# A minibinder on the strands of a single-stranded DNA-binding protein

The target is a single-stranded DNA-binding protein from Bacteroidales: MDRSLNRIELRGNVGQDARINKVGENTVARFNVATNETYKDRSGNLKEETTWHTVTAWNGKGMPDFARIKKGVCVYVLGRLRQNRYTNAEGEEKVFYEVLASRVSLEEP

The starting design is a minibinder of 67 residues: DEEEEEEEEEEKMPFAISIIRDLMRRAKNKKERKKAARELKDFVRENEFSEPNKAELFELINERKNQ

Computed backbone of the complex, before any changes:
């Protein structure tokens, strides 16, 4: 493979209203999306696991009005997975992952 | 209440780091890096970060401006 692939698609529900900031002429939003997965345990019982995904989206093509990204809204997200690192004030290294969105769509329930 | 504030504070740093990273990557030359740095510093000042975290964010902005 001569080129890497990094592509994430999510469909799920927003956990809290999006945090929205302006930086210069740009607008950026951050929100969490819950996705659910059902499986059977060793006893055959149906179980559900929820995964929370942090999404960062900049205004532009393929983006809705960020103010509409409210708790509970169903969204589709296309983007890529990104790792960030920083050292906090206590000297601890922190690693976090996010989806950097290229497209966010609000979907009907 | 205090637990919700601590969680919001913890999420502000990752968000700020993502913003700084993205805007500095968009800057294609020294002039654009200087503009982005100014805008990012304003963003940091306009959001209530602790003094140690603000200092770290300013340092990150300056480091990337000079690269």
């Amino acid at each position: 493979m001569d080129r890497s692939l990094n592509r994430i698609e999510l469909r799920g529900n927003v956990g809290q209203d999006a945090r929205i900031n302006k930086v210069g002429e740009n607008t950026v939003a951050r929100f969490n999306v819950a996705t659910n997965e059902t499986y059977k345990d060793r006893s055959g019982n149906l179980k559900e696991e929820t995964t929370w995904h942090t999404v960062t989206a900049w205004n532009g093509k393929g983006m809705p009005d960020f103010a509409r990204i409210k708790k509970g809204v169903c969204v589709y997200v296309l983007g890529r997975l990104r790792q960030n690192r920083y050292t906090n004030a206590e000297g601890e290294e922190k690693v976090f992952y996010e989806v950097l969105a290229s497209r966010v769509s609000l979907e009907e329930p | 209440d205090e637990e919700e504030e601590e969680e919001e504070e913890e999420e502000k740093m990752p968000f700020a780091i993502s913003i700084i990273r993205d805007l500095m990557r968009r800057a294609k030359n020294k002039k654009e890096r200087k503009k982005a740095a100014r805008e990012l510093k304003d963003f940091v000042r306009e959001n209530e970060f602790s003094e140690p975290n603000k200092a770290e964010l300013f340092e990150l902005i300056n480091e990337r401006k000079n690269q």

The site lies mostly on the target's β-strands. It combines nonpolar and aromatic side chains (V23, V28, W58, Y86, F96) with charged ones (R19, R30, R80, R82, E98). The binder lays helix 1 across this surface, while helix 2 meets target N21, V23 and G24.

All structures and outcomes here are computed predictions, not measurements. Each candidate is built on the running best, initially the starting design, and mutations always refer to the binder.

## Helix 1 and the binder's loops

The first candidate, N47→E, changes a loop residue that hydrogen-bonds to target N21. Versus the running best, it is predicted to be an equally good binder, and it is not kept. E47 preserves the bond and adds a salt bridge to target R19, which binder K12 now also touches. Charge pairs often repay little more than the cost of shedding water, which may apply here.

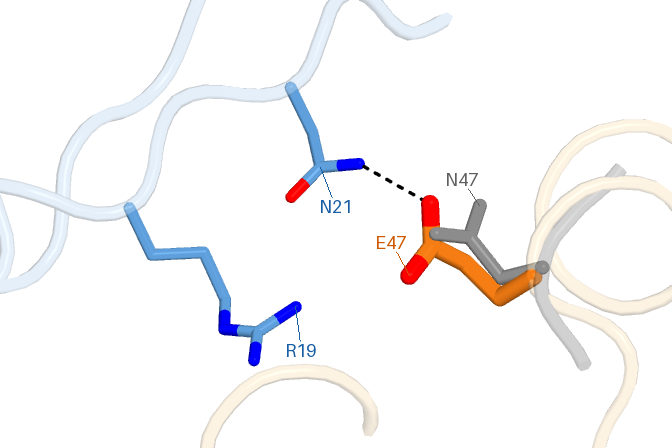
N47→E beside target R19 and N21, with the old side chain gray, the new one orange and target residues blue. Throughout, dashed lines are the polar contacts of just the one model drawn; the text follows the consensus of the predictions, so the two can differ.

In F15→V + I17→R, the original phenylalanine lies against target R19, V28, A29 and R30, and the isoleucine against target Y86 and F96. The predicted binding outlook is strongly negative, so the pair is dropped. V15 reaches only target R30, and R17 only target Y86. Lost nonpolar packing is the likely cause, though the two mutations' shares cannot be separated.

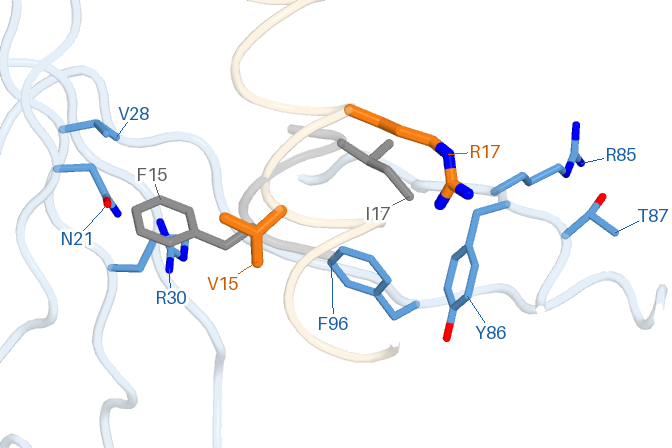
F15→V + I17→R among target V28, R30, Y86 and F96.

N29→T alters a loop residue with no lasting target contact. Carrying it, the binder is essentially unchanged in modelled binding, and N29 stays. Threonine finds no partner either.

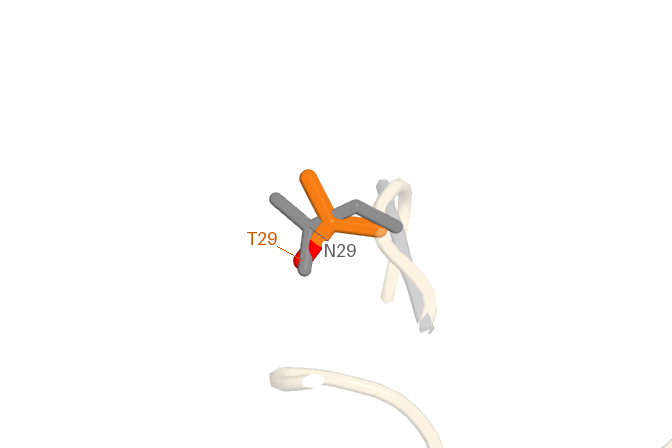
N29→T, with no target residue near enough to draw.

S18→T adds a methyl group to a helix 1 serine that hydrogen-bonds to target N84 and E98. The variant is expected to bind about as well as the running best and is set aside. T18 bonds to target R30 and E98 and touches target T56, apparently an even exchange.

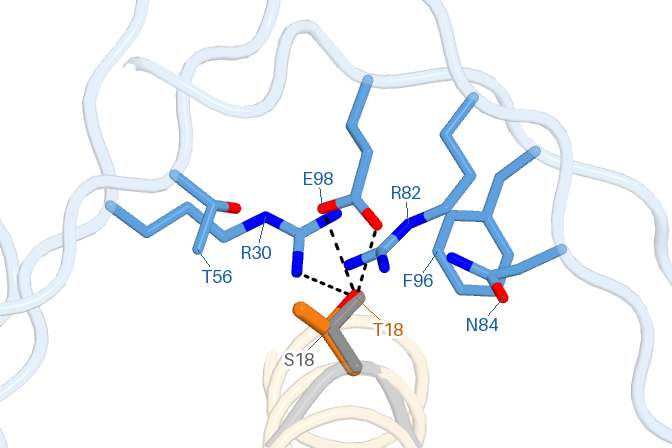
S18→T near target R30, T56, N84 and E98.

I19→K replaces a helix 1 side chain nestled against target V28 and W58. The computed outlook is far poorer binding, and isoleucine stays. K19 still meets both residues, touches target V23 and hydrogen-bonds to target N21, while binder N47 loses its own bond to that asparagine. Holding a charge in this nonpolar patch probably costs much more than the new contacts return.

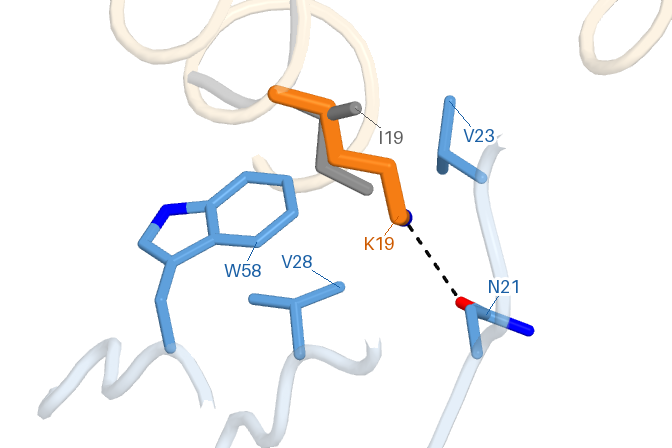
I19→K among target N21, V23, V28 and W58.

## The flanking helices

E56→D shortens a helix 3 residue that only grazes target T87, N88 and A89. Predicted binding is about unchanged, and the mutation is not retained. D56 rests against target N88 and A89 and bonds to the latter's backbone, without evident benefit.

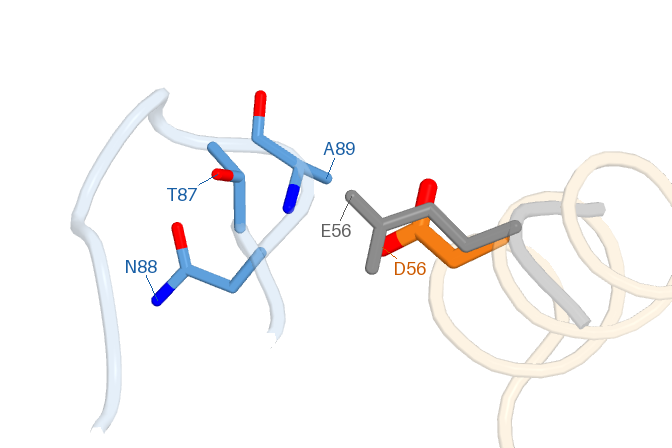
E56→D beside target T87, N88 and A89.

E39→D + E56→H changes that same glutamate along with one in helix 2 that touches target G24. Versus the running best, this variant is predicted to be the stronger binder, and both mutations are carried forward. D39 contacts target V23 as well as G24, and H56 leans on target T87. A closer fit on either flank may explain the gain, but neither mutation is tested alone.

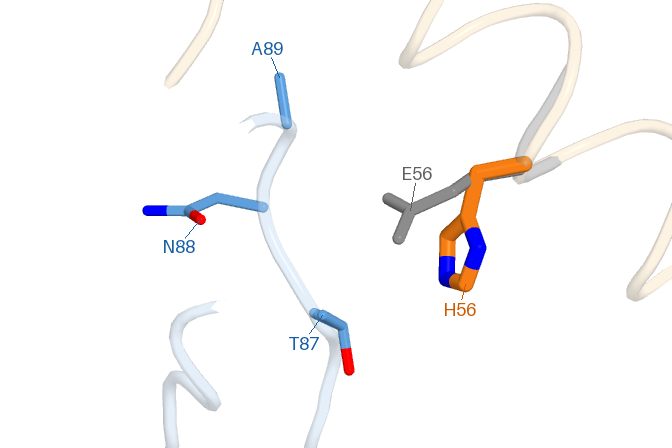
E56→H beside target T87, N88 and A89.

## Helix 1 near target R30, Y86 and F96

M13→Q puts an amide where methionine rests on target Y86. The modelled binding outlook is neutral, so M13 remains. Glutamine also lies against the ring, suggesting that this contact does not require methionine.

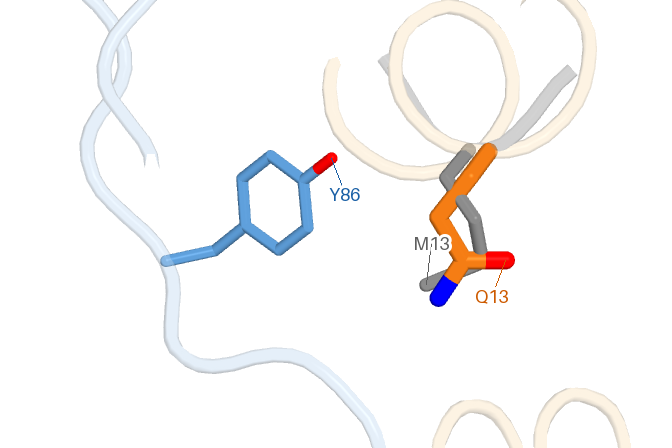
M13→Q next to target Y86.

P14→Q + S18→D replaces a proline touching target F96 and a serine currently bonded to target E98. With both, the binder is about unchanged in predicted binding, and the pair is not adopted. Q14 maintains the ring contact. D18 forms salt bridges with target R30 and R82 but sits near the negative target E98, so attraction may be offset by repulsion.

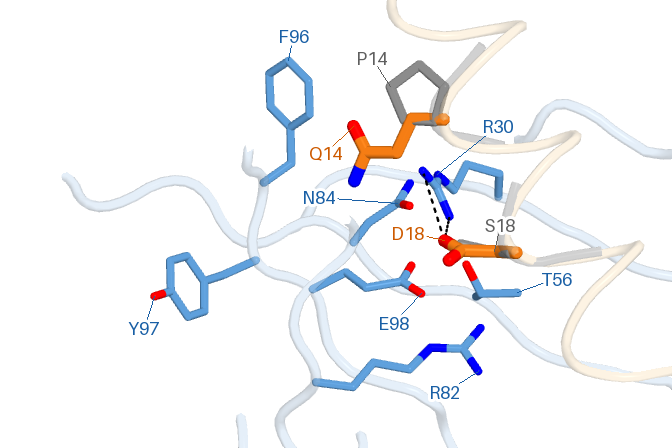
P14→Q + S18→D among target R30, R82, F96 and E98.

P14→Q alone changes the proline beside target F96 and leaves S18 in place. This variant is predicted to bind more strongly and becomes the running best. Q14 keeps that contact and hydrogen-bonds to target R30, while target Y86 gains a bond from binder E10 and loses contact with binder M13. The new bonds may help, as may restoring the backbone NH that proline lacks. By comparison, S18→D appears to cancel this benefit in the preceding candidate.

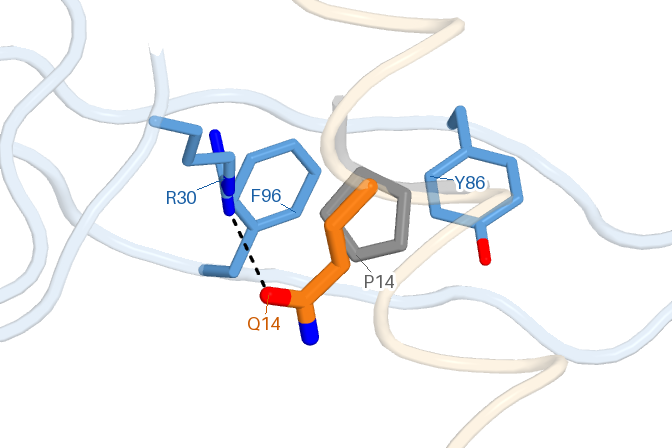
P14→Q with target R30, Y86 and F96.

## The rim and the aromatic contacts

P52→K replaces a helix 3 proline that just brushes target A89. The computed binding outlook is neutral, and proline stays. K52 touches target A89 and forms a salt bridge with target E90, perhaps too exposed at this rim to matter.

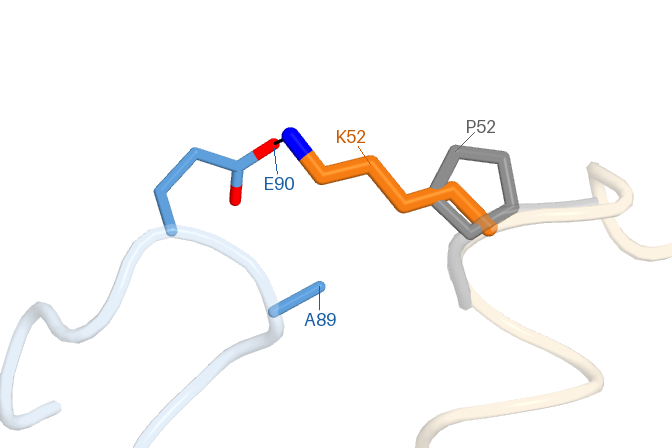
P52→K beside target A89 and E90.

D1→G + P52→K repeats that mutation and alters the binder's first residue, which has no stable partner on the target. Carrying both, the binder is about level in expected binding, and neither is kept. The bridge to target E90 reappears, and G1 adds no contact.

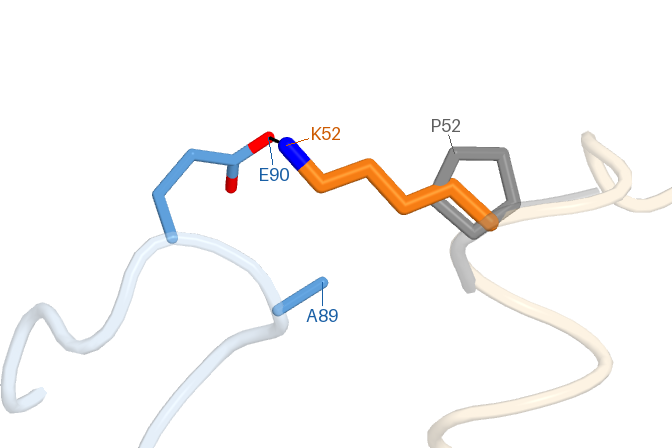
P52→K with target A89 and E90.

Q14→G + R26→L removes the side chain spanning target R30 and F96, and replaces a helix 1 arginine lying against target W58. Versus the running best, this is predicted to be the weaker binder, and it is discarded. G14 scarcely reaches the target, and L26 holds no steady contact. Either loss could be responsible, as could glycine's tendency to loosen a helix.

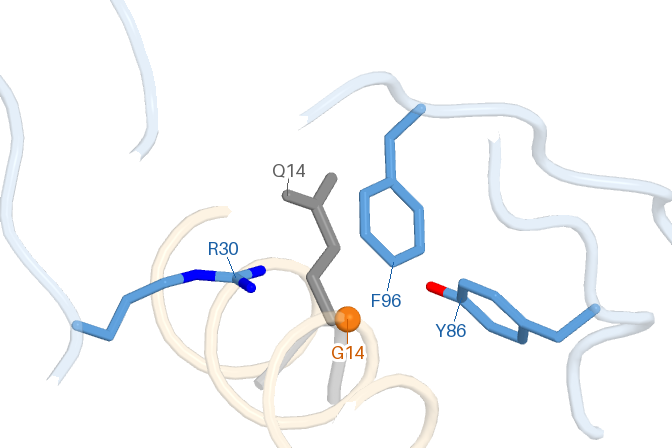
Q14→G near target R30, Y86 and F96.

In K12→R + H56→L, the original lysine touches target R19, while the histidine bonds to the backbone of target T87 and meets target N88 and A89. The predicted outlook is neutral, so the running best stands. R12 places a positive charge near target R19, and L56 retains the packing without the hydrogen bond. That bond seems dispensable, unless other changes mask its loss.

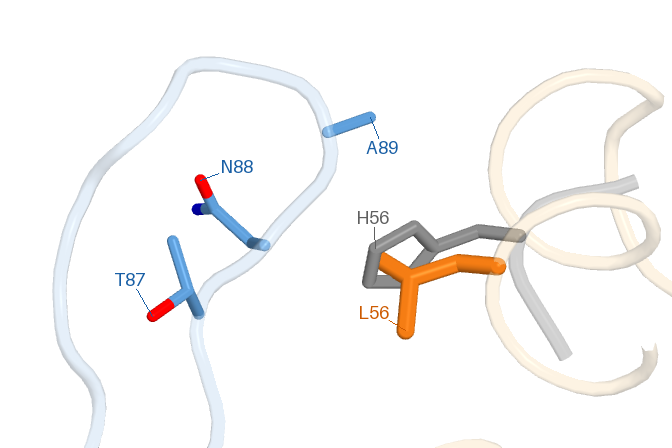
H56→L beside target T87, N88 and A89.

## The outer surface and the polar contacts

R33→K + D42→R changes helix 2 residues that do not steadily engage the target. With them, the binder is much the same in modelled binding, and neither is adopted. The new side chains also lack target partners.

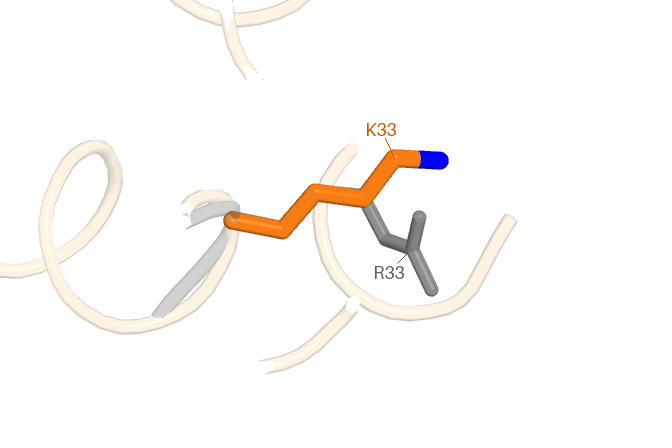
R33→K, with no target residue close enough to show.

E7→R reverses a charge in helix 1 at a position without persistent target contact. The variant is predicted to bind about equally well and is left behind. The arginine likewise makes no lasting contact.

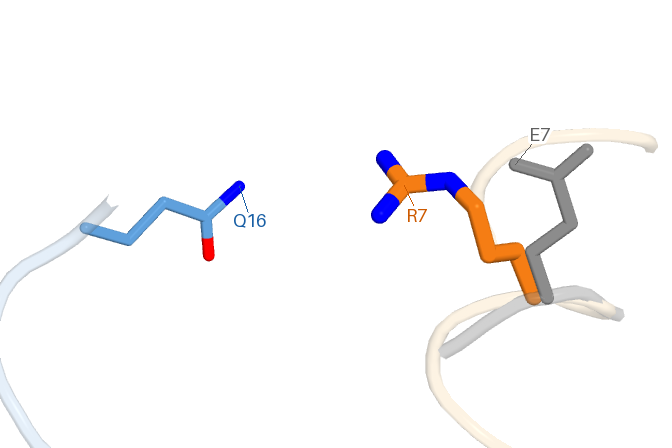
E7→R near target Q16.

N47→E is now tried on the current running best, where the asparagine still bonds to target N21. The computed outlook is again neutral, and N47 stays. As before, the glutamate keeps that bond and adds a salt bridge to target R19.

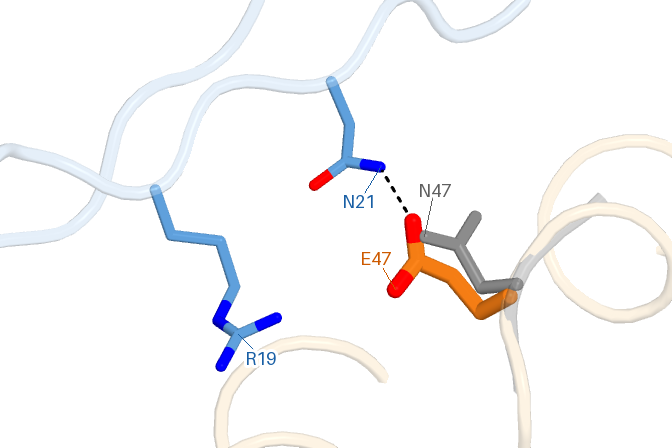
N47→E with target R19 and N21.

Q14→E puts a charge on the side chain that bonds to target R30 and touches target F96. Carrying it, the binder is about unchanged in predicted binding, so glutamine remains. E14 keeps the ring contact and forms a salt bridge with target R30, while binder S18 loses its bond to that arginine and binder E10 its bond to target Y86. These shifts may balance out.

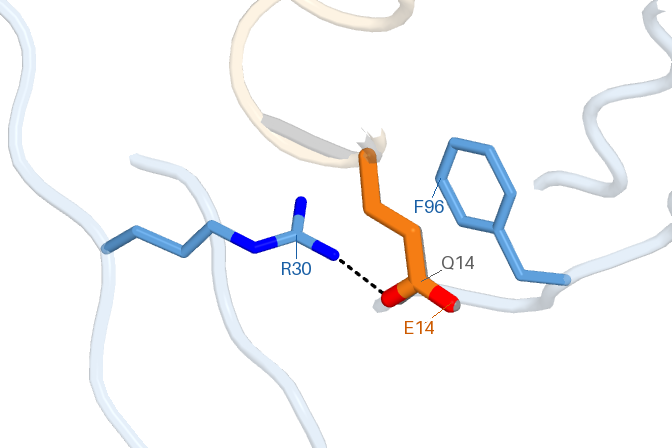
Q14→E beside target R30 and F96.

## The whole interface

The overall best carries P14→Q + E39→D + E56→H. It is predicted to bind far better than the starting design, with a confidently modelled interface.

Its sequence is: DEEEEEEEEEEKMQFAISIIRDLMRRAKNKKERKKAARDLKDFVRENEFSEPNKAHLFELINERKNQ

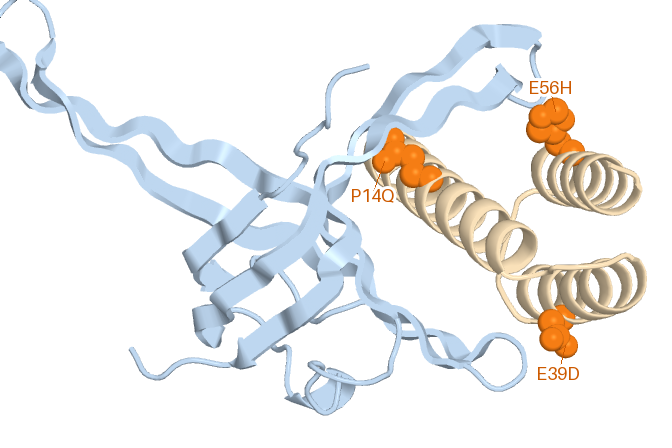
The final complex, with the target pale blue, the binder pale orange and side chains that differ from the start as orange spheres.

The predictions favor a helix 1 with substantial nonpolar side chains: F15 against target R19 and V28 to R30, I17 against target Y86 and F96, and I19 against target V23, V28 and W58. Binder R21, D22, L23 and F43 also sit in the interface, but their preferences are untested.

Near target R30, the models prefer glutamine to proline at binder position 14, with glutamate doing about as well as glutamine. Position 18 suits a small, neutral hydroxyl side chain. On the flanks, D39 and H56 are favored as a pair, although histidine itself may not be essential.

The predictions argue against lysine at position 19, aspartate at 18 alongside Q14, and the combinations F15→V + I17→R and Q14→G + R26→L. Extra salt bridges at the rim bring no clear gain. What they favor for this target is close, uncharged cover over its nonpolar patches, with hydrogen-bonding partners alongside.